The surface this nanobody covers lies on an NlpC/P60 domain-containing protein from Sphingomonadales. It runs from the N-terminal helix across neighboring loops to a strand, and mixes small and bulky nonpolar side chains with polar and charged ones.

Target sequence: MNADLAAAALNLIGTPFRLHGRDPARGLDCVGLVAEAMRRAGFHPVPPGGYGLRALSVDALVPHAEASGLAPVPDDGDVVLARVSPVQAHLLVAAPDGFVHAHAGLGRVTFLPGPLPWPVAREWRVLSERP

Starting nanobody: QVQLVESGGGSAQPGGSLRLSCAVSGSGFYPLSAGWFRQAPGKQRELVARINSVGGETNYADSVKGRFTISRDNGWNTVYLQSNSLKPEDSAVYYCNVRVFDRAANALVDYWGQGTQVTVSS

Predicted starting complex, target first:
């Protein structure tokens, strides 16, 4: 867990959900949440575009994760991709005792107490930190 | 379920100093930022200083830059405002604020103290 990334994500709790949302004043989706939290924590994300809620996949994310400075790890990642259903993947930011995610059903960014209730597809750690 | 208690207010002469403290108690929350605000009679409450958990970044009102310093202990149990070179214009009620993620509420919550008076003689 990266402490600055976790704190940045926790600060976004309550932000409205918006598919493809990248502006916290208007709303965020799960990709937008990760990108905005990374930006606030001093990283330089390159998020994907052109996806549907049900179509966010590992193939769509892997090139953008590498370009954003995220390194794959087997566990304990700062950013986690989970399979919510066979047709739905979900990005989350690791935080103390749980995760922060953009919840489409609730319509907002919220905290999910750990452990995750879904299988994990991929995990990443942030590679660069600003001193 | 966070409680804030301010202390360290009182009277000072121009050029003097006061150290304000804000004791933070409670459980089940994650502090994200803390700040000091002030309100003089007939005026709106204004931000004086803020400290963020992300990067430890601080922000000050222009009127206090170079004179006031916000800090906190490692556990966020106490937030301080070191107020130097005091001026009569600094006279106000000073309020501590802490913004937290409150796990029970599953939400960001702002908690406020009841205020401590600072009076700088003219």
């Amino acid at each position: 867990m990266n402490a600055d990334l976790a704190a940045a994500a926790l600060n976004l709790i309550g932000t409205p959900f918006r598919l493809h949302g990248r502006d916290p004043a208007r709303g965020l989706d799960c990709v937008g949440l990760v990108a905005e939290a990374m930006r606030r924590a001093g990283f330089h994300p390159v998020p994907p575009g052109g996806y549907g809620l049900r179509a966010l996949s590992v193939d769509a994310l892997v090139p953008h994760a590498e370009a954003s400075g995220l390194a794959p790890v087997p566990d304990d990642g700062d950013v986690v991709l989970a399979r919510v259903s066979p047709v739905q993947a979900h990005l989350l930011v690791a935080a103390p005792d749980g995760f922060v995610h953009a919840h489409a059903g609730l319509g907002r960014v919220t905290f999910l107490p750990g452990p995750l209730p879904w299988p994990v597809a991929r995990e990443w750690r942030v590679l660069s930190e600003r001193p | 379920q966070v409680q804030l208690v301010e202390s360290g207010g009182g009277s000072a002469q121009p050029g003097g100093s006061l150290r304000l403290s804000c004791a933070v108690s409670g459980s089940g929350f994650y502090p994200l930022s803390a700040g000091w605000f002030r309100q003089a009679p007939g005026k709106q409450r204004e931000l004086v200083a803020r400290i963020n958990s992300v990067g430890g970044e601080t922000n000050y009102a222009d009127s206090v830059k170079g004179r006031f310093t916000i800090s906190r202990d490692n556990g966020w149990n106490t937030v301080y405002l070191q107020s130097n070179s005091l001026k009569p214009e600094d006279s106000a009620v000073y309020y501590c604020n802490v913004r937290v993620f409150d796990r029970a509420a599953n939400a960001l919550v702002d908690y406020w103290g009841q205020g401590t008076q600072v009076t700088v003689s003219s």

All structures and shifts in binding here come from computation, and no experiment has checked them. Residues are numbered sequentially along each chain, not by an antibody scheme.

At the start, the binder's CDR1 rests Tyr30 on the target's Pro96 and Leu32 on its Ala7, Leu10 and Asn11. CDR2 meets the target's helix around Asp4, while CDR3 reaches from its Asn11 to its Asp97 and Phe111. Mutations are always in the binder, and each mutant is compared with the reference, the best design so far.

## Mutant 1

Problem: What does R99K/R103Y/L108W do in CDR3?

Solution: Computed binding goes down sharply, and no reliable pose emerges. The binder gives up Arg103's salt bridge to the target's Asp97 and puts a bulky ring where Leu108 lay against the target's Asn11. Crowding is plausible, but no single mutation can be blamed.

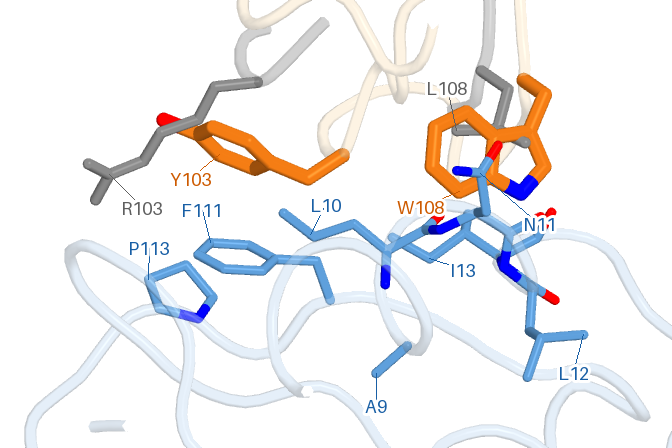
L108W and R103Y overlaid on the earlier pose near Asn11 and Phe111, with old side chains gray, new ones orange and target residues blue. In every panel, a dashed line is a polar contact in that particular model; some don't hold up in repeat predictions, and the text doesn't count them.

## Mutant 2

Problem: How does R103W/N106D, also in CDR3, fare?

Solution: The calculation strongly disfavors it and settles on no trustworthy complex. The binder's Asn106 hydrogen-bonded to the backbone of the target's Phe111. Aspartate cannot donate such a bond, and tryptophan cannot make a salt bridge, so both may contribute.

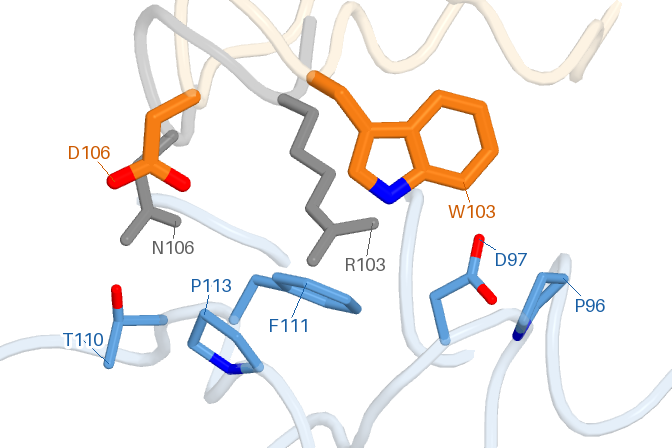
R103W and N106D beside the target's Asp97 and Phe111.

## Mutant 3

Problem: What follows from Y30I/V54N/N106V, one mutation in each CDR?

Solution: Predicted binding is greatly reduced, with the placement uncertain. The binder's Val54 sat against the target's Asp4, Ala7 and Ala8, a largely nonpolar spot that may suit asparagine poorly. The binder also loses the Tyr30 ring and the Asn106 amide.

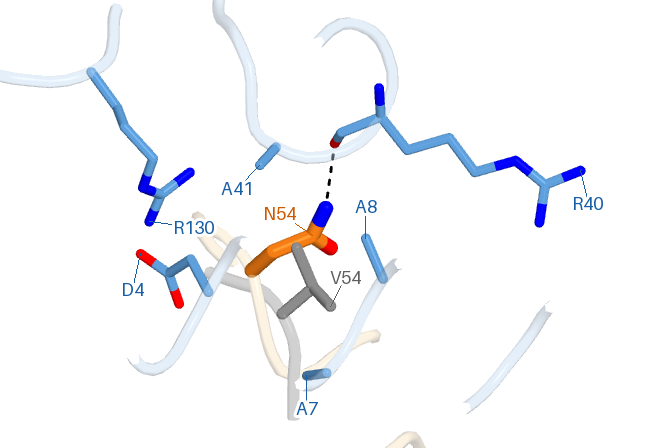
V54N near the target's Asp4, Ala7 and Ala8.

## Mutant 4

Problem: What about G55N/R103Y, in CDR2 and CDR3?

Solution: The modelled interaction gets stronger, and both mutations enter the reference. The binder's Tyr103 trades the salt bridge for a hydrogen bond to the target's Pro96 backbone and contact with its Phe111. The binder's Asn55 keeps glycine's backbone bond to the target's Asp4, though Val54 loses touch with that residue. Tyrosine's ring and hydroxyl may explain the gain, which suggests that mutant 1 suffered from its other mutations.

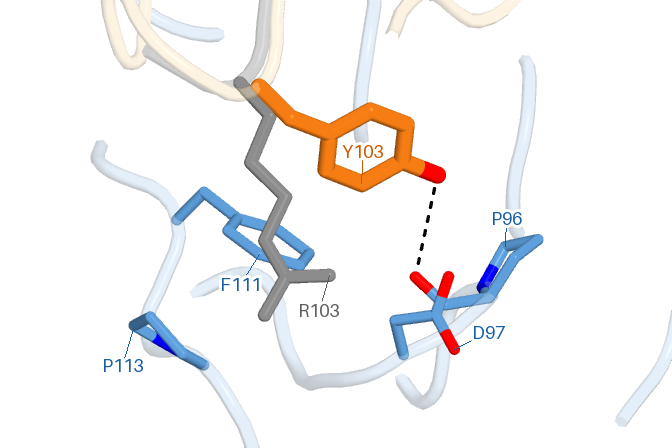
R103Y with the target's Pro96, Asp97 and Phe111.

## Mutant 5

Problem: How does CDR2 respond to N52T/V54D/N55S?

Solution: The mutant underperforms badly in silico and yields no dependable pose. Aspartate replaces the binder's Val54, which lay on the target's Ala7 and Ala8. A charge against these methyl groups, close to the target's acidic Asp4, is a likely cost.

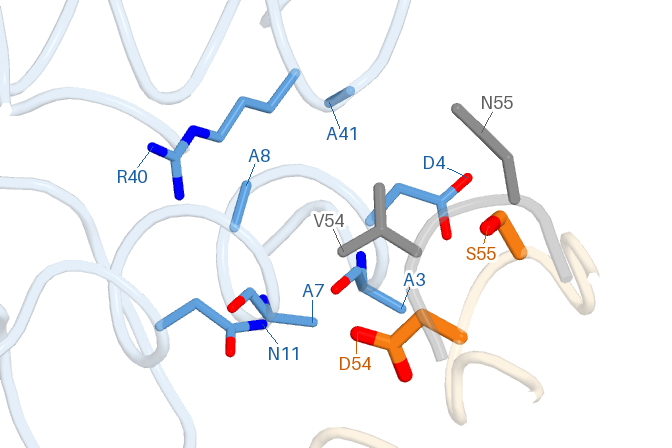
V54D and N55S overlaid on the earlier pose near the target's Asp4, Ala7 and Ala8.

## Mutant 6

Problem: What is the effect of N55K/F101Y, in CDR2 and CDR3?

Solution: Computed binding falls steeply. Yet the binder's Lys55 keeps the backbone bond to the target's Asp4, and Tyr101, like phenylalanine, contacts the target's Leu10, Ile13 and Phe111. The binder's Asn106 does lose its bond to the Phe111 backbone. The added hydroxyl may disturb this nonpolar cluster, but the contacts explain little of so large a drop.

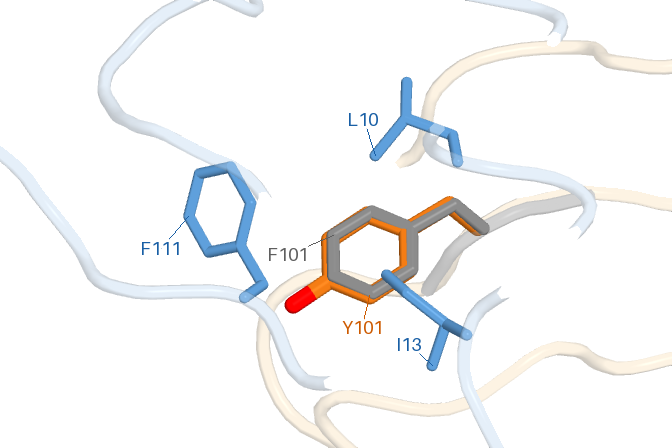
F101Y among the target's Leu10, Ile13 and Phe111.

## Mutant 7

Problem: Where does Y103L/L108M leave CDR3?

Solution: The modelled interaction gets much weaker, with no credible pose. Leucine cannot reproduce the bond from the binder's Tyr103 to the target's Pro96 backbone, and methionine puts a longer, flexible chain by the target's Asn11. Either could matter.

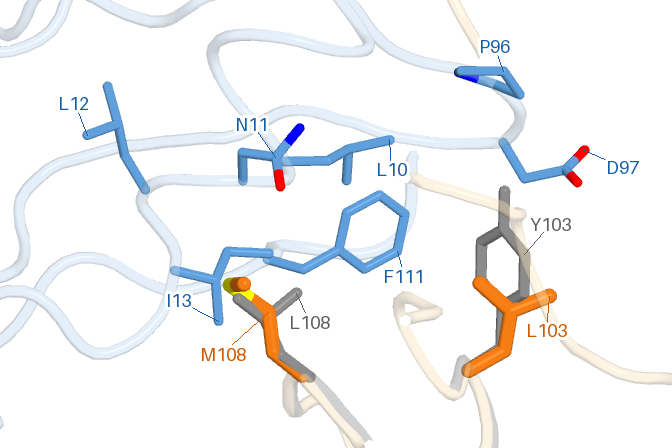
Y103L and L108M overlaid on the earlier pose near the target's Asn11, Pro96 and Phe111.

## Mutant 8

Problem: What does the CDR3 pair R99Q/F101L bring?

Solution: It is heavily disfavored by the calculation, and its position on the target is unresolved. The binder's Arg99 only grazed the target's Asn11, whereas Phe101 contacted three nonpolar residues. Leucine may be too small to replace that ring.

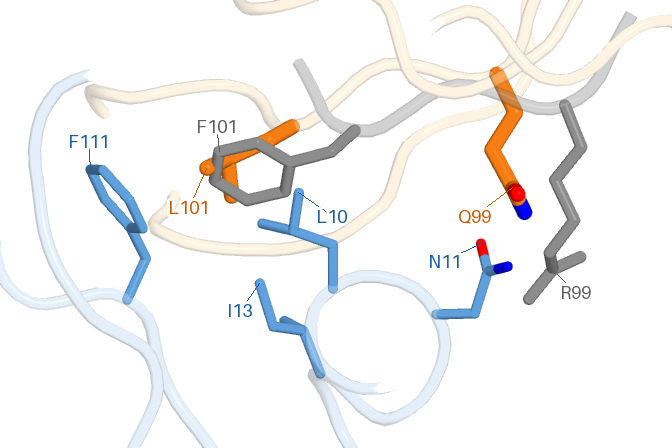
F101L and R99Q near the target's Leu10, Asn11, Ile13 and Phe111.

## Mutant 9

Problem: How does L32D/N52Q/Y103A, spanning all three CDRs, compare?

Solution: Predicted binding drops a long way, and no firm pose is found. Aspartate brings charge to where the binder's Leu32 met the target's Ala7, Leu10 and Asn11, while alanine strips position 103 of ring and hydroxyl. Both changes probably cost nonpolar contact.

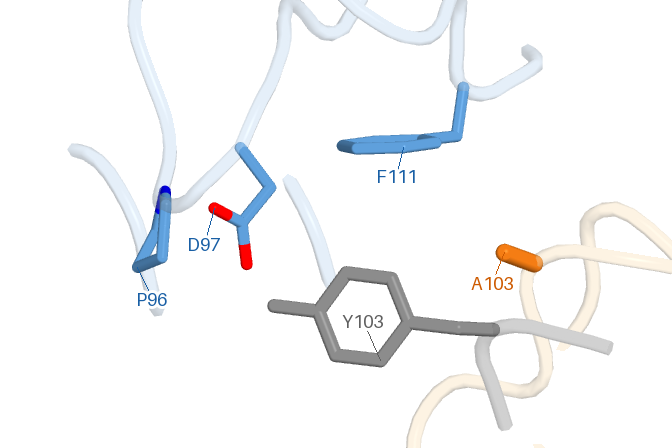
Y103A overlaid on the earlier pose by the target's Pro96, Asp97 and Phe111.

## Mutant 10

Problem: And P31V/N52E/L108N, again across all three CDRs?

Solution: Computed binding goes up, making this the new reference. The binder's Asn108 hydrogen-bonds to the target's Leu10 backbone, where leucine simply leaned on Asn11. Val31 and Glu52 make no lasting contact. Elsewhere, the binder's Asn55 gains a bond to the target's Ala41 backbone and Asn106 one to its Thr110, while Leu32 leaves the target's Ala7. The added hydrogen bonds plausibly help, though no mutation is tested alone.

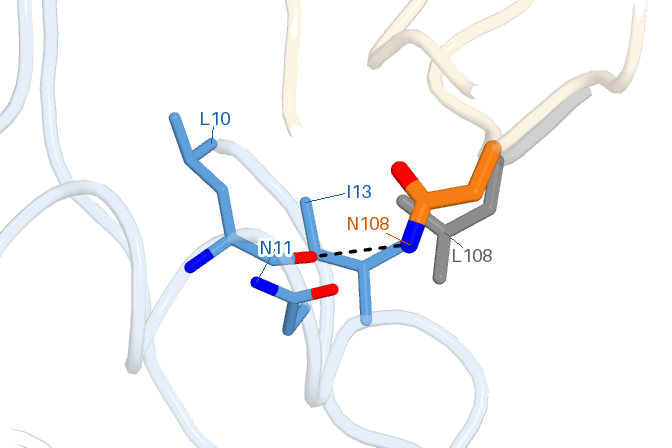
L108N beside the target's Leu10, Asn11 and Ile13.

## Mutant 11

Problem: What happens with L32I/Y103I/N106H, in CDR1 and CDR3?

Solution: Predicted binding is severely reduced, and the pose is unreliable. The binder's Asn106 bonded to both the target's Thr110 and its Phe111 backbone, a geometry histidine may not match. Isoleucine also removes the hydroxyl at binder position 103 and alters the shape at 32.

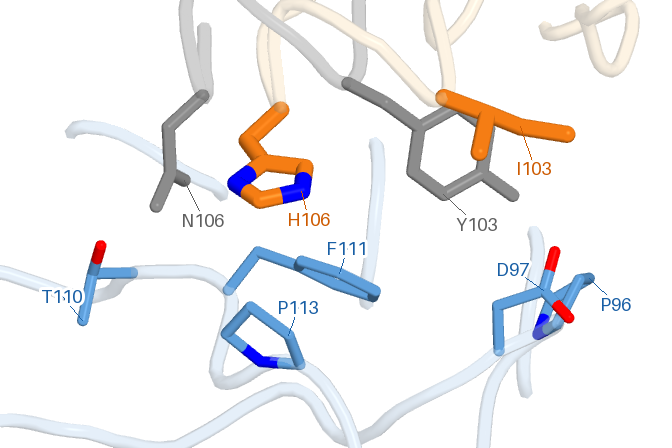
N106H and Y103I near the target's Pro96, Thr110 and Phe111.

## Mutant 12

Problem: How does V54L/Y103L/A107V perform in CDR2 and CDR3?

Solution: It underperforms by a wide margin in silico. The binder's Leu54 reaches the target's Asp4, Ala8, Arg40 and Ala41 but leaves Ala7. Leu103 still touches the target's Phe111 without bonding to Pro96, and Val107 makes no stable contact. The binder's Tyr30 exchanges the target's Ala7 and Leu10 for a bond to Asp97, and Asn55 loses its bond to the target's Ala41. The lost backbone bonds may outweigh leucine's wider reach.

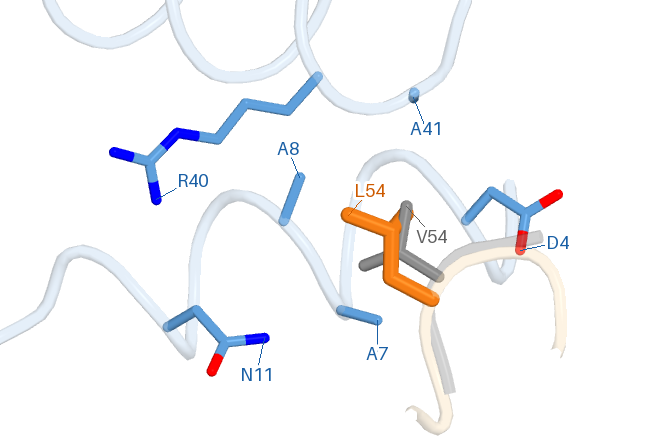
V54L among the target's Asp4, Ala8, Arg40 and Ala41.

## Mutant 13

Problem: What do S33G/A105L, in CDR1 and CDR3, change?

Solution: Predicted binding is essentially unchanged, so the reference stays. Neither binder position holds a contact with the target before or after, which probably explains the tolerance.

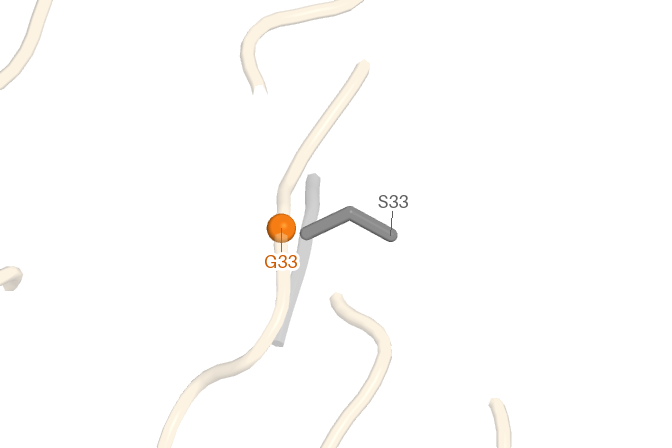
S33G, with no target residue near enough to draw.

## Mutant 14

Problem: What comes of L32Q/S53R/Y103F, one in each CDR?

Solution: The modelled interaction weakens greatly, and the binder sits differently. Its Gln32 loses the target's Leu10 and Asn11, and Arg53 brushes the target's Leu10 and Ile13, where serine brushed Asp4 and Ala7. The binder's Phe103 now lies along the target's Met1, Ala3, Ala6, Ala7, Leu10 and Pro96. The missing hydroxyl may have helped fix the orientation, but the other mutations cloud that inference.

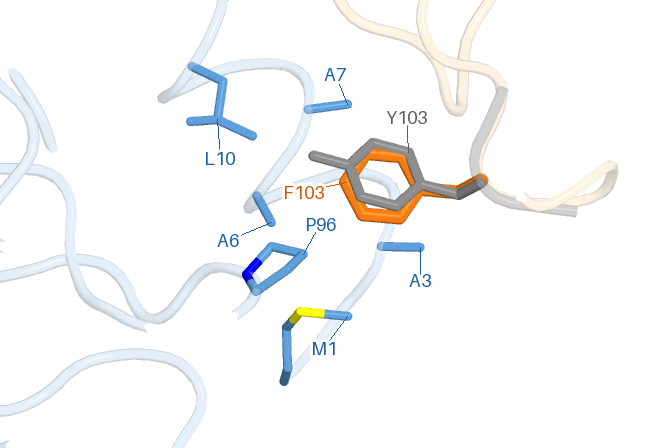
Y103F near the target's Ala3, Ala7, Leu10 and Pro96, with the old binder laid onto the new pose.

## Mutant 15

Problem: How does CDR3 take F101N/Y103L?

Solution: Computed binding goes far down, again with an altered pose. The binder's Asn101 keeps none of phenylalanine's contacts, and Leu103 shifts onto the target's Ala6, Ala7, Leu10 and Pro96. Without either ring, the loop seems to lose its hold on the target's Phe111.

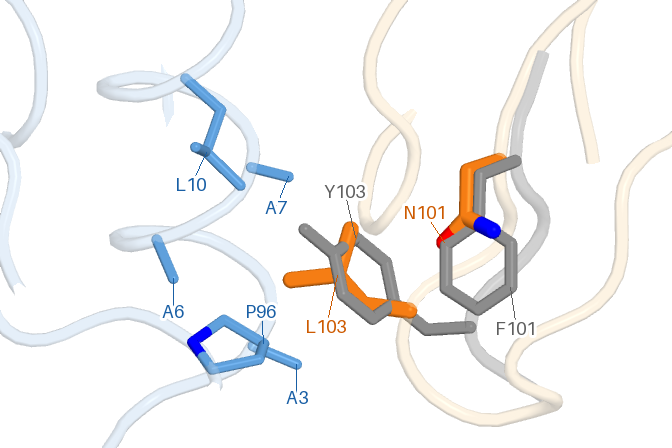
Y103L and F101N near the target's Ala6, Ala7, Leu10 and Pro96, with the old binder laid onto the new pose.

## Mutant 16

Problem: What about E57S/A105L, in CDR2 and CDR3?

Solution: The calculation rates it about level with the reference, which is retained. Neither the old nor the new side chains engage the target steadily.

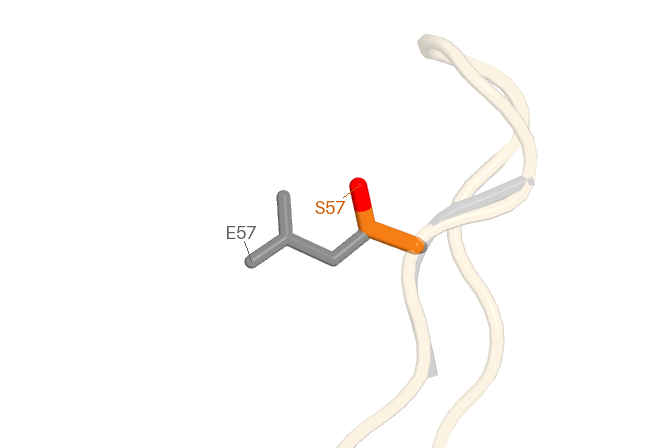
E57S, with no target residue within drawing range.

## Mutant 17

Problem: What does L32M/F101K do in CDR1 and CDR3?

Solution: The calculation strongly disfavors it and offers no convincing pose. Lysine at binder position 101 would bring charge among the target's Leu10, Ile13 and Phe111, a probable penalty. Methionine's share, at the target's Leu10 and Asn11, cannot be separated out.

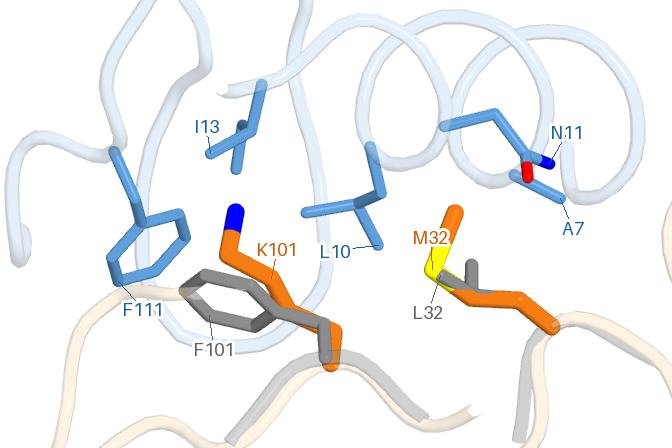
F101K and L32M overlaid on the earlier pose near the target's Leu10, Ile13 and Phe111.

## What the target asks for

The best design is mutant 10, carrying P31V/N52E/G55N/R103Y/L108N. Its predicted binding is much improved over the start, and its interface is modelled with confidence.

Final nanobody: QVQLVESGGGSAQPGGSLRLSCAVSGSGFYVLSAGWFRQAPGKQRELVARIESVNGETNYADSVKGRFTISRDNGWNTVYLQSNSLKPEDSAVYYCNVRVFDYAANANVDYWGQGTQVTVSS

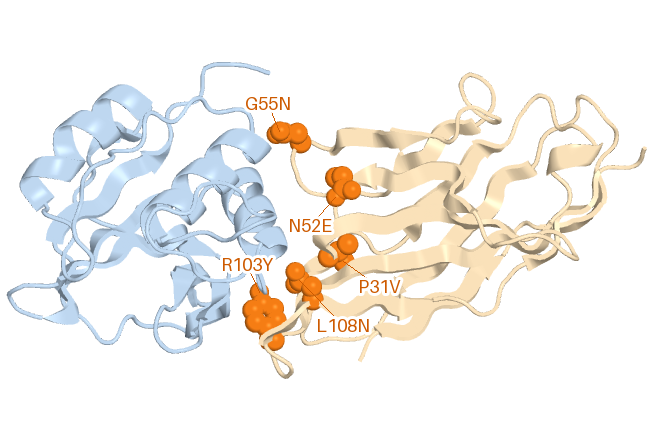
The final complex, with the target pale blue, the binder pale orange and side chains that differ from the start as orange spheres.

The predictions favor a nonpolar core. The binder's Phe101 meets the target's Leu10, Ile13 and Phe111; Leu32 meets its Leu10 and Asn11; Tyr30 covers its Ala7, Leu10 and Pro96; and compact Val54 fits its Ala7 and Ala8.

Around that core, they favor neutral side chains that hydrogen-bond to the target's backbone: Tyr103 to Pro96, Asn55 to Ala41, Asn106 to Phe111 (and to the Thr110 side chain), and Asn108 to Leu10. The starting salt bridge to the target's Asp97 appears dispensable, and binder positions 33, 57 and 105 tolerate the substitutions tried.

The calculations argue against charged or polar groups at binder positions 32, 54 and 101, long or bulky nonpolar side chains at 108, and replacing Phe101, Tyr103 or Asn106. Since every mutant combines mutations, these preferences remain inferences.